The target is a transport-associated protein from Acidobacteriota.

Target sequence: MLPYYGVFDNLAFSINGSSVTLYGQVVRPTTRSDAEHAVKRIPGITRVVNNIRVLPLSRIDDSIRNQTYRSIARTGGLYRYLQGTNPSIHIVVDRGHVTLEGIVSGRGDRTLAYVAANQVPGVFSVTNNLRVNGESELR

Starting minibinder: DPDDPGYAYFPNPNGRITRIAIDDGRGRIDLEALLEEMHRLGFAVPNPDLPPPDDSPYAAAYRRARRSPRFRRLRRFLRRIWRRLAR

Predicted structure:
């Protein structure tokens, strides 16, 4: 349903009764519209609020996306977080600002991903929003 | 509103908070089917074992809610779904 959703996009949602609100950042405008259309088809949903942002079209940001992906992928076992149709790490790039979103299994991995992203030339900043799943007190 | 007792709040992997109505089985939406479809579409599904950060405005509300039997049922339900979807 979302053929272009990938590691450089970030999608989230909230539910209130039968209403769903969509959040996030996507590279392609069609990903934003496809997400809304797909969620509207779910039985029982009566309202969809689409707060997804489309990131600016930028060849510089595209270069940063590719370089950040490669930097993280070659760093100590982190490639496993980037694999699959729903990667655990998402790399959001907006006008040279990199934000790492998602969940990793250890604090070491969280730090390594941040260091790897900061090695990319031309990055204005890196925000590390990665959460560490192993720190939950819940079973 | 993080103090609304009818809701549970879970952080997503991307740092946003998912608000889910606490449901004792009377909901009109098939929540399992909704979460499965959202996961298939690529949305981050709530991890019920990942509480809000301590400095989040939702941390106190989450700690208050987790003591209720309704929240515990919702958490067990979500954990079953999440483990199936997250592998």
């Amino acid at each position: 349903m979302l053929p272009y959703y990938g590691v450089f996009d970030n999608l989230a949602f909230s539910i209130n009764g039968s209403s769903v609100t969509l959040y996030g950042q996507v590279v392609r405008p069609t990903t934003r519209s496809d997400a809304e259309h797909a969620v509207k088809r779910i039985p029982g949903i009566t309202r969809v609020v689409n707060n997804i942002r489309v990131l600016p079209l930028s060849r510089i940001d595209d270069s940063i996306r590719n370089q950040t992906y490669r930097s993280i992928a070659r760093t100590g076992g982190l490639y496993r977080y980037l694999q699959g149709t729903n990667p655990s790490i998402h790399i959001v790039v907006d006008r040279g600002h990199v934000t790492l979103e998602g969940i990793v299994s250890g604090r070491g991995d969280r730090t390594l991903a941040y260091v790897a992203a900061n090695q990319v030339p031309g990055v204005f900043s890196v925000t590390n929003n990665l959460r560490v799943n192993g720190e939950s007190e819940l079973r | 509103d993080p103090d609304d007792p009818g809701y549970a709040y879970f952080p997503n992997p991307n740092g946003r908070i998912t608000r889910i109505a606490i449901d004792d089985g009377r909901g009109r939406i098939d929540l399992e089917a909704l979460l499965e479809e959202m996961h298939r579409l690529g949305f981050a599904v709530p991890n019920p074992d990942l509480p809000p950060p301590d400095d989040s405005p939702y941390a106190a509300a989450y700690r208050r809610a987790r003591r209720s039997p309704r929240f515990r049922r919702l958490r067990r339900f979500l954990r079953r779904i999440w483990r199936r979807l997250a592998r």

All structures and outcomes here are computed predictions, with no experimental measurement behind them.

The first variant of the binder is G42->D/P46->D/R79->K. G42 hydrogen-bonds through its backbone to target Y5, P46 packs against target F13, and R79, in the third helix, makes no lasting contact. The variant is predicted to bind far more loosely than the starting design, which remains the current lead. No reliable pose emerges. Charged aspartates may suit neither a flexible glycine site nor the aromatic surface of target F13.

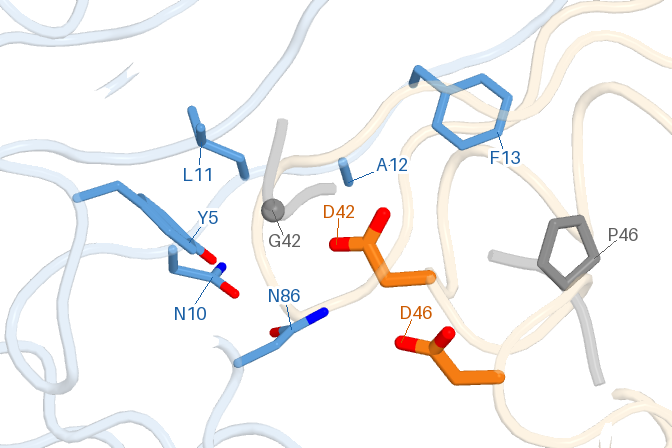
G42->D/P46->D overlaid on the earlier pose near target Y5 and F13, with old side chains gray, new ones orange and target residues blue. These views use one predicted model apiece and draw its polar contacts as dashes; the description keeps to bonds found in a majority of the models.

In R40->M/G42->A/L50->A, the binder's R40 starts out against target M1, G42 bonded to target Y5, and L50 against target I103 and R131. This variant is modelled to associate less readily than the current lead. M40 and A50 have no stable partners, and A42 only grazes target L11 and N86. Each site gives up its earlier contacts, so the cost may be shared.

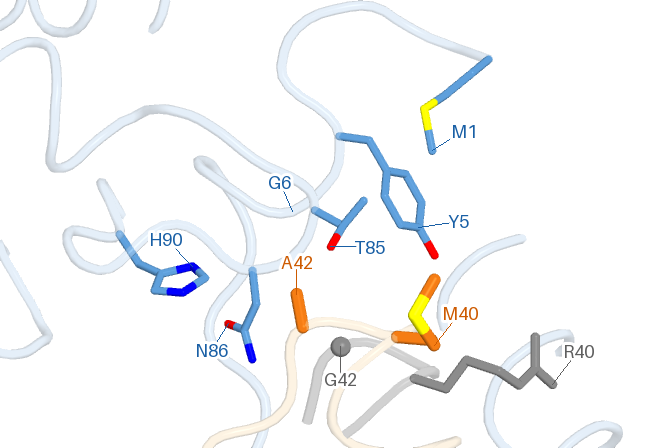
G42->A/R40->M with target M1, Y5 and N86.

P11->I/F43->Q/A44->M alters a strand and the loop after the first helix. Binder P11 brushes target R131, F43 nestles among target L11, A12, F13, L22, A35 and V39, and A44 shares a backbone hydrogen bond with target L11. If tested, the variant is expected to come out behind the current lead. The pose shifts, with I11 skimming target I103 and M44 resting on target N86. Q43 bonds to the backbone of target L11 and A12 but loses the deeper contacts, suggesting that polar bonds cannot replace a ring filling this hydrophobic pocket.

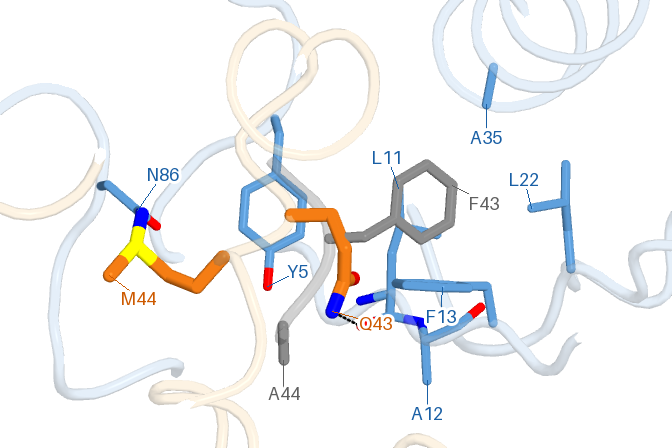
F43->Q/A44->M with target L11, F13, L22, A35 and N86.

L34->M/M38->Q/D49->E involves the first helix, where L34 lies against target I15, I42 and I45 and M38 against target F13 and V39. Loop residue D49 scarcely reaches target E137. Assessed computationally, this binder greatly underperforms the current lead. It finds no dependable pose. Burying a polar glutamine against nonpolar side chains is a plausible cause, although that swap is not isolated.

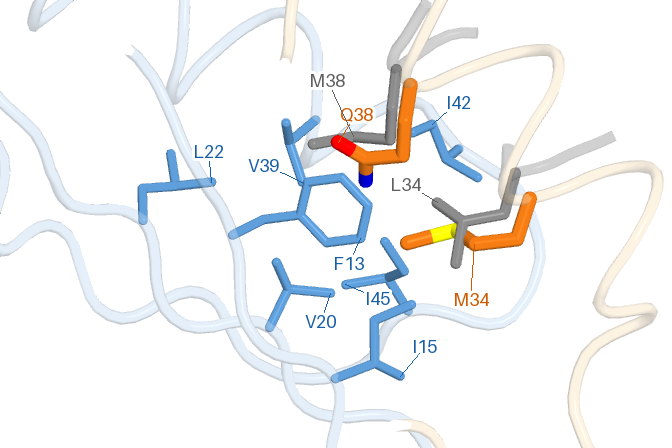
L34->M/M38->Q with target F13, I15, V39, I42 and I45.

The next variant is A21->P/R28->G/A44->G/D54->P. In the binder's second strand, A21 grazes target I15. In the loops, A44 has its backbone bond to target L11, while R28 and D54 lack steady partners. The variant is predicted to bind more tightly and becomes the current lead. In a shifted pose, P21 packs against target I15 and P54 against target S136. G28 brushes target P43 and G44, and binder G44 loses the bond to target L11. The prolines may add nonpolar contact while stiffening the chain, but no single swap can be credited.

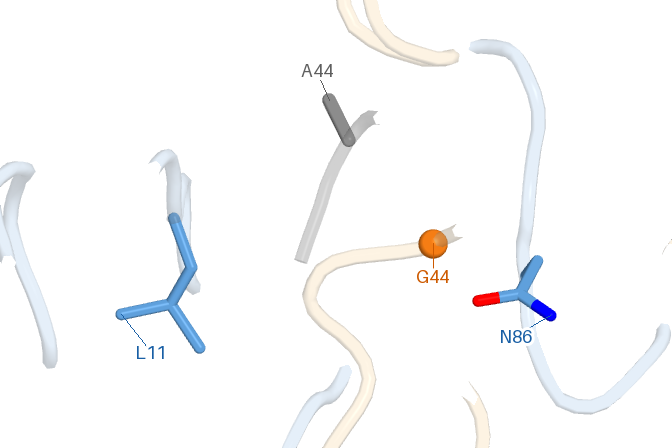
A44->G with target L11 and N86.

P13->D/M38->R/L50->F is built on this new lead, in which P13 lightly touches target S88, G102 and I103, M38 rests on target F13, and L50 meets target R131 and N133. The variant is modelled to associate far less readily. No trustworthy pose is obtained. As with glutamine earlier, a polar replacement for binder M38 accompanies the loss, suggesting that this position needs to stay hydrophobic.

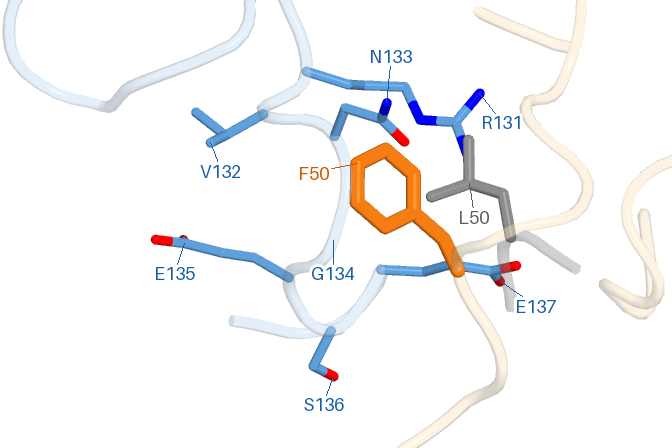
L50->F with target R131, N133 and S136.

I22->L/D24->A/I81->V changes two loop residues and one in the third helix, none in steady contact with the target. In a test, the variant is expected to finish ahead of the current lead, and it takes over that role. The new side chains also stay off the target, but binder I20 now packs against target I15 and binder L34 against target V20. Any benefit is probably indirect, perhaps through how the binder folds.

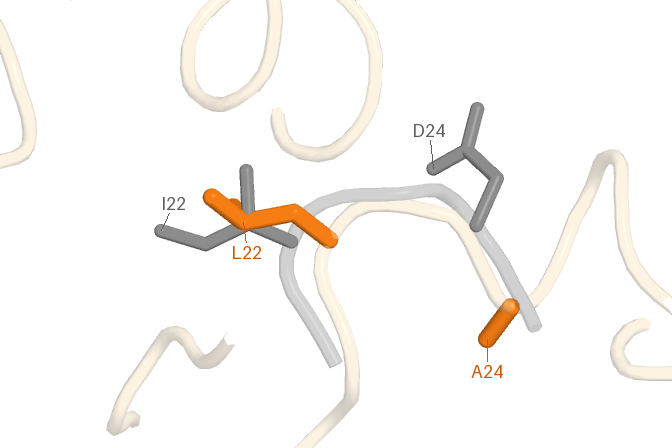
I22->L/D24->A, with no target residue near enough to draw.

In N12->F/R16->L/H39->T/F43->I, binder N12 initially skims target L11, A12, F13 and I103, and R16 lies on target A12. H39 hydrogen-bonds to target N86, and F43 fills its pocket. By prediction, this binder underperforms the current lead. F12 gains packing on target A12 and F13, and L16 adds target Y23, but T39 loses target N86 and I43 retains only target L11. Hydrophobicity alone seems insufficient at binder position 43, where isoleucine lacks the ring's reach.

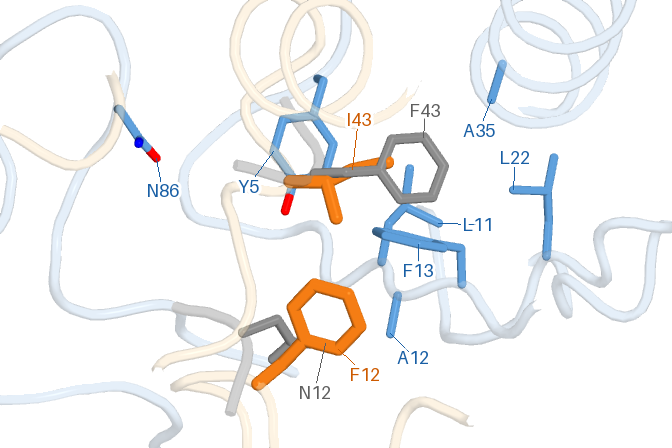
F43->I/N12->F with target L11, A12, F13, L22 and A35.

R19->I/L34->F/G44->D acts on separate parts of the interface. Binder R19 hydrogen-bonds to target S14, I15 and N16, L34 sits among target I15, V20, V39, I42 and I45, and the G44 backbone now bonds to target N86. Binding is predicted to be looser than for the current lead. F34 keeps broad packing, trading target V39 for F13, whereas I19 and D44 lose their hydrogen bonds. Those losses, particularly the backbone pairing with the target's strand, may explain the decline.

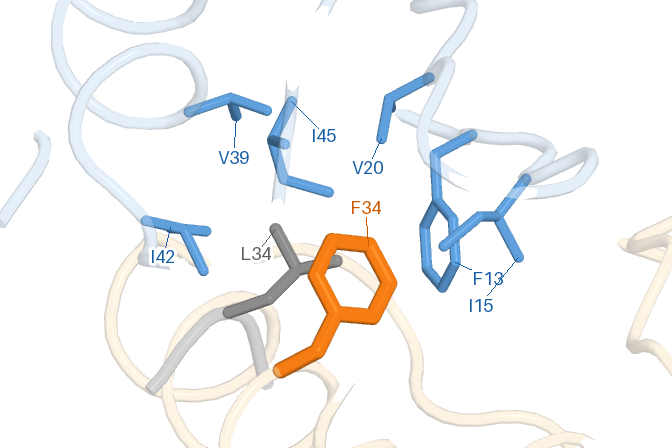
L34->F with target F13, I15, V20, V39, I42 and I45.

P13->Y/P51->E/P53->W/P54->S replaces four loop prolines of the binder. P13 grazes target S88, G102 and I103, P51 brushes target R131, P53 packs on that same arginine, and P54 lies on target S136. The variant is modelled to associate about as readily as the current lead, which is retained. Y13 hydrogen-bonds to target N86, and W53 spreads across target I103, R131 and E137, while E51 and S54 contribute little or no contact. Gains and losses may cancel.

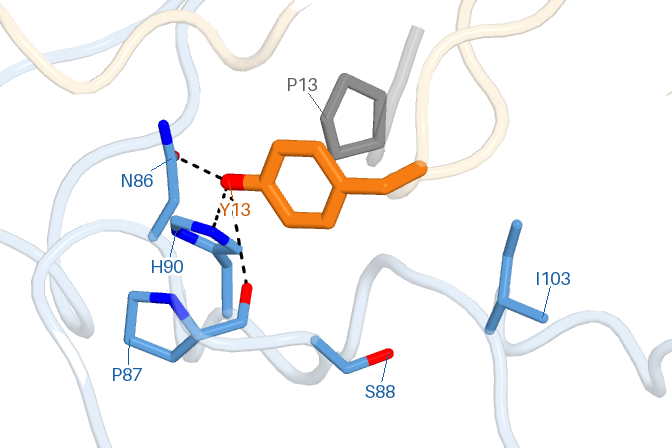
P13->Y with target N86, S88 and I103.

N14->S/R19->S/H39->N exchanges polar residues of the binder. N14 bonds to target N10 and L11, R19 to target S14, I15 and N16, and H39 to target N86. If tested, the variant is expected to come out roughly level with the current lead, and it is not carried forward. S14 of the binder still bonds to target N10 and adds a backbone bond to target G102. S19 preserves the strand pairing, and N39 keeps target N86. These sites appear to accept other side chains when the main hydrogen bonds survive.

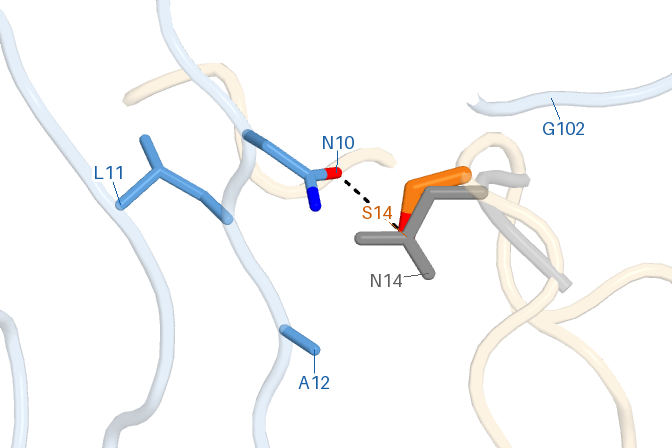
N14->S with target N10, L11 and G102.

In P11->A/G25->V/A86->F, binder P11 only just reaches target R131, while G25 and A86 are loop residues without lasting target contact. In the computed assessment, this binder outperforms the current lead and replaces it. The swapped positions gain no contacts. Elsewhere, binder R16 bonds to target Q25, M38 reaches target V39, and L34 trades target V20 and I45 for F13. The helix may be seated differently, but the contacts offer no clear explanation.

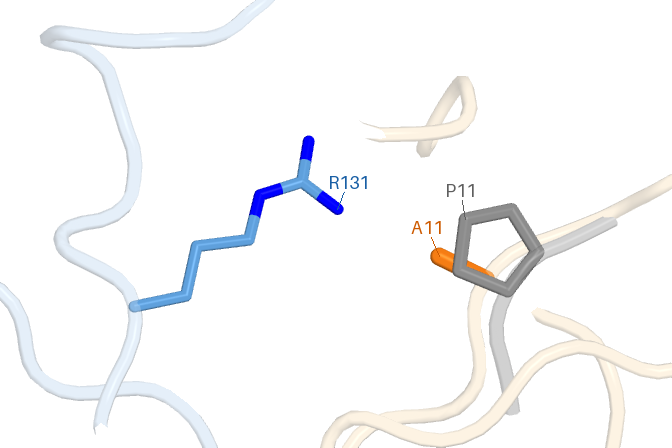
P11->A with target R131.

E37->P/H39->R/Y62->L falls within the binder's helices. E37 packs against target A38 and I42, H39 bonds to target N86, and Y62 has no steady partner. The variant is predicted to bind far more loosely than the current lead. P37 keeps only target I42, R39 loses the hydrogen bond, and L62 stays off the target. Binder D30 also loses its backbone bond to target P43. Proline, which cannot donate a backbone hydrogen bond, may distort the first helix.

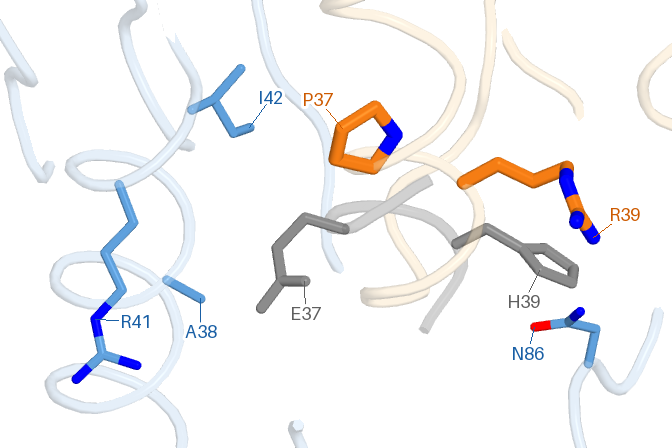
E37->P/H39->R with target A38, I42 and N86.

In R16->N/I29->A/P51->I, binder R16 begins across target N10, A12 and Y23, with a hydrogen bond to target Q25. I29 rests on target S18 and I45, and P51 meets target L138 and bonds through its backbone to target R131. The modelled variant associates far less readily than the current lead. The pose shifts: binder N16 bonds to target N10 but misses target Y23 and Q25, A29 loses contact, and I51 lies on target S136 instead. Shortening the side chains at 16 and 29 may remove supports that position the binder.

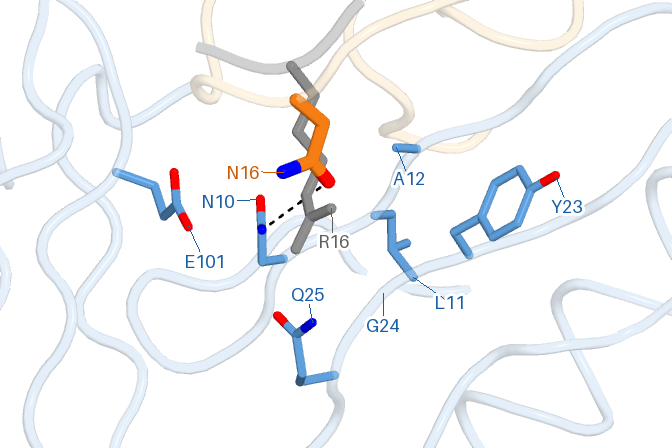
R16->N with target N10, A12, Y23 and Q25.

Y7->K/P13->R/I17->T/P46->Q touches the binder's strands and loops. Y7 packs on target N16, P13 skims target S88, G102 and I103, the I17 backbone bonds to target Y23, and P46 lies against target F13. In a test, the variant is expected to fall far behind the current lead. R13 forms hydrogen bonds with target N86 and P87, but K7, T17 and Q46 retain only glancing contact. The new bonds apparently cannot offset the loosened strands and the reduced cover over target F13.

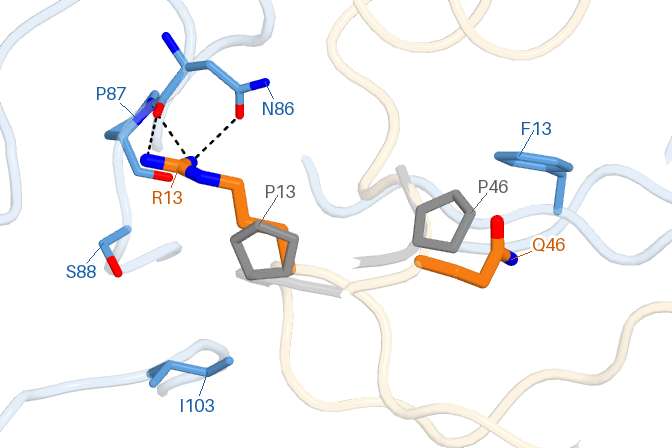
P13->R/P46->Q with target F13, N86 and P87.

R19->S/F43->Y/L50->I revisits the strand pairing of binder R19, the pocket around F43, and the packing of L50 on target I103 and R131. As computed, this binder greatly underperforms the current lead. S19 keeps the pairing, but Y43 loses target F13, I50 loses target R131, and binder G44 loses the backbone bond to target L11 present in the lead. Since R19->S was tolerated earlier, the other swaps are likelier causes. In particular, tyrosine's hydroxyl may fit poorly in the nonpolar pocket.

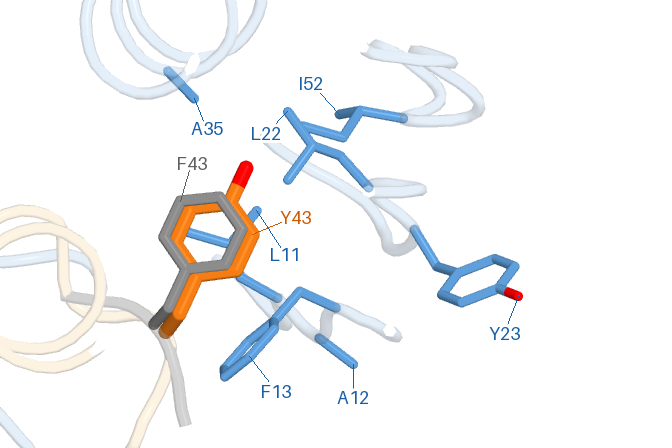
F43->Y with target L11, A12, F13, L22 and A35.

The best design overall combines A21->P/R28->G/A44->G/D54->P, I22->L/D24->A/I81->V and P11->A/G25->V/A86->F. Its interface is modelled with confidence, and it is predicted to bind far better than the starting design.

Final minibinder: DPDDPGYAYFANPNGRITRIPLDAVRGGIDLEALLEEMHRLGFGVPNPDLPPPPDSPYAAAYRRARRSPRFRRLRRFLRRVWRRLFR

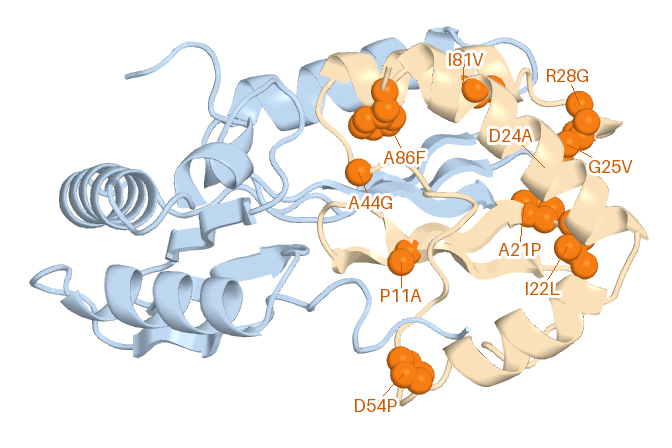
The whole final complex, with the target pale blue, the binder pale orange and side chains that differ from the start as orange spheres.

The predictions favor a binder that covers the hydrophobic surface around target F13, although grouped swaps make each preference an inference. Binder position 43 appears to need phenylalanine for the pocket lined by target L11, A12, F13, L22 and A35. Nonpolar L34, M38 and P46 surround target F13, while I20 and P21 cover target I15, I29 meets target I45, and L50 lies on target I103 and R131.

The predictions also favor backbone pairing of binder position 19 with target S14 and I15, which arginine or serine can support. A long arginine at binder position 16 reaches target Y23 and Q25, and hydrogen-bonding side chains at 14 and 39 engage target N10 and N86. Glycine is preferred at binder positions 42 and 44. Swaps to avoid include polar or charged residues at 38, 43 and 46, proline within the first helix, and trimming 29 or 50 to alanine. With these contacts preserved, positions at or beyond the edge of the interface offer the most room for predicted gains.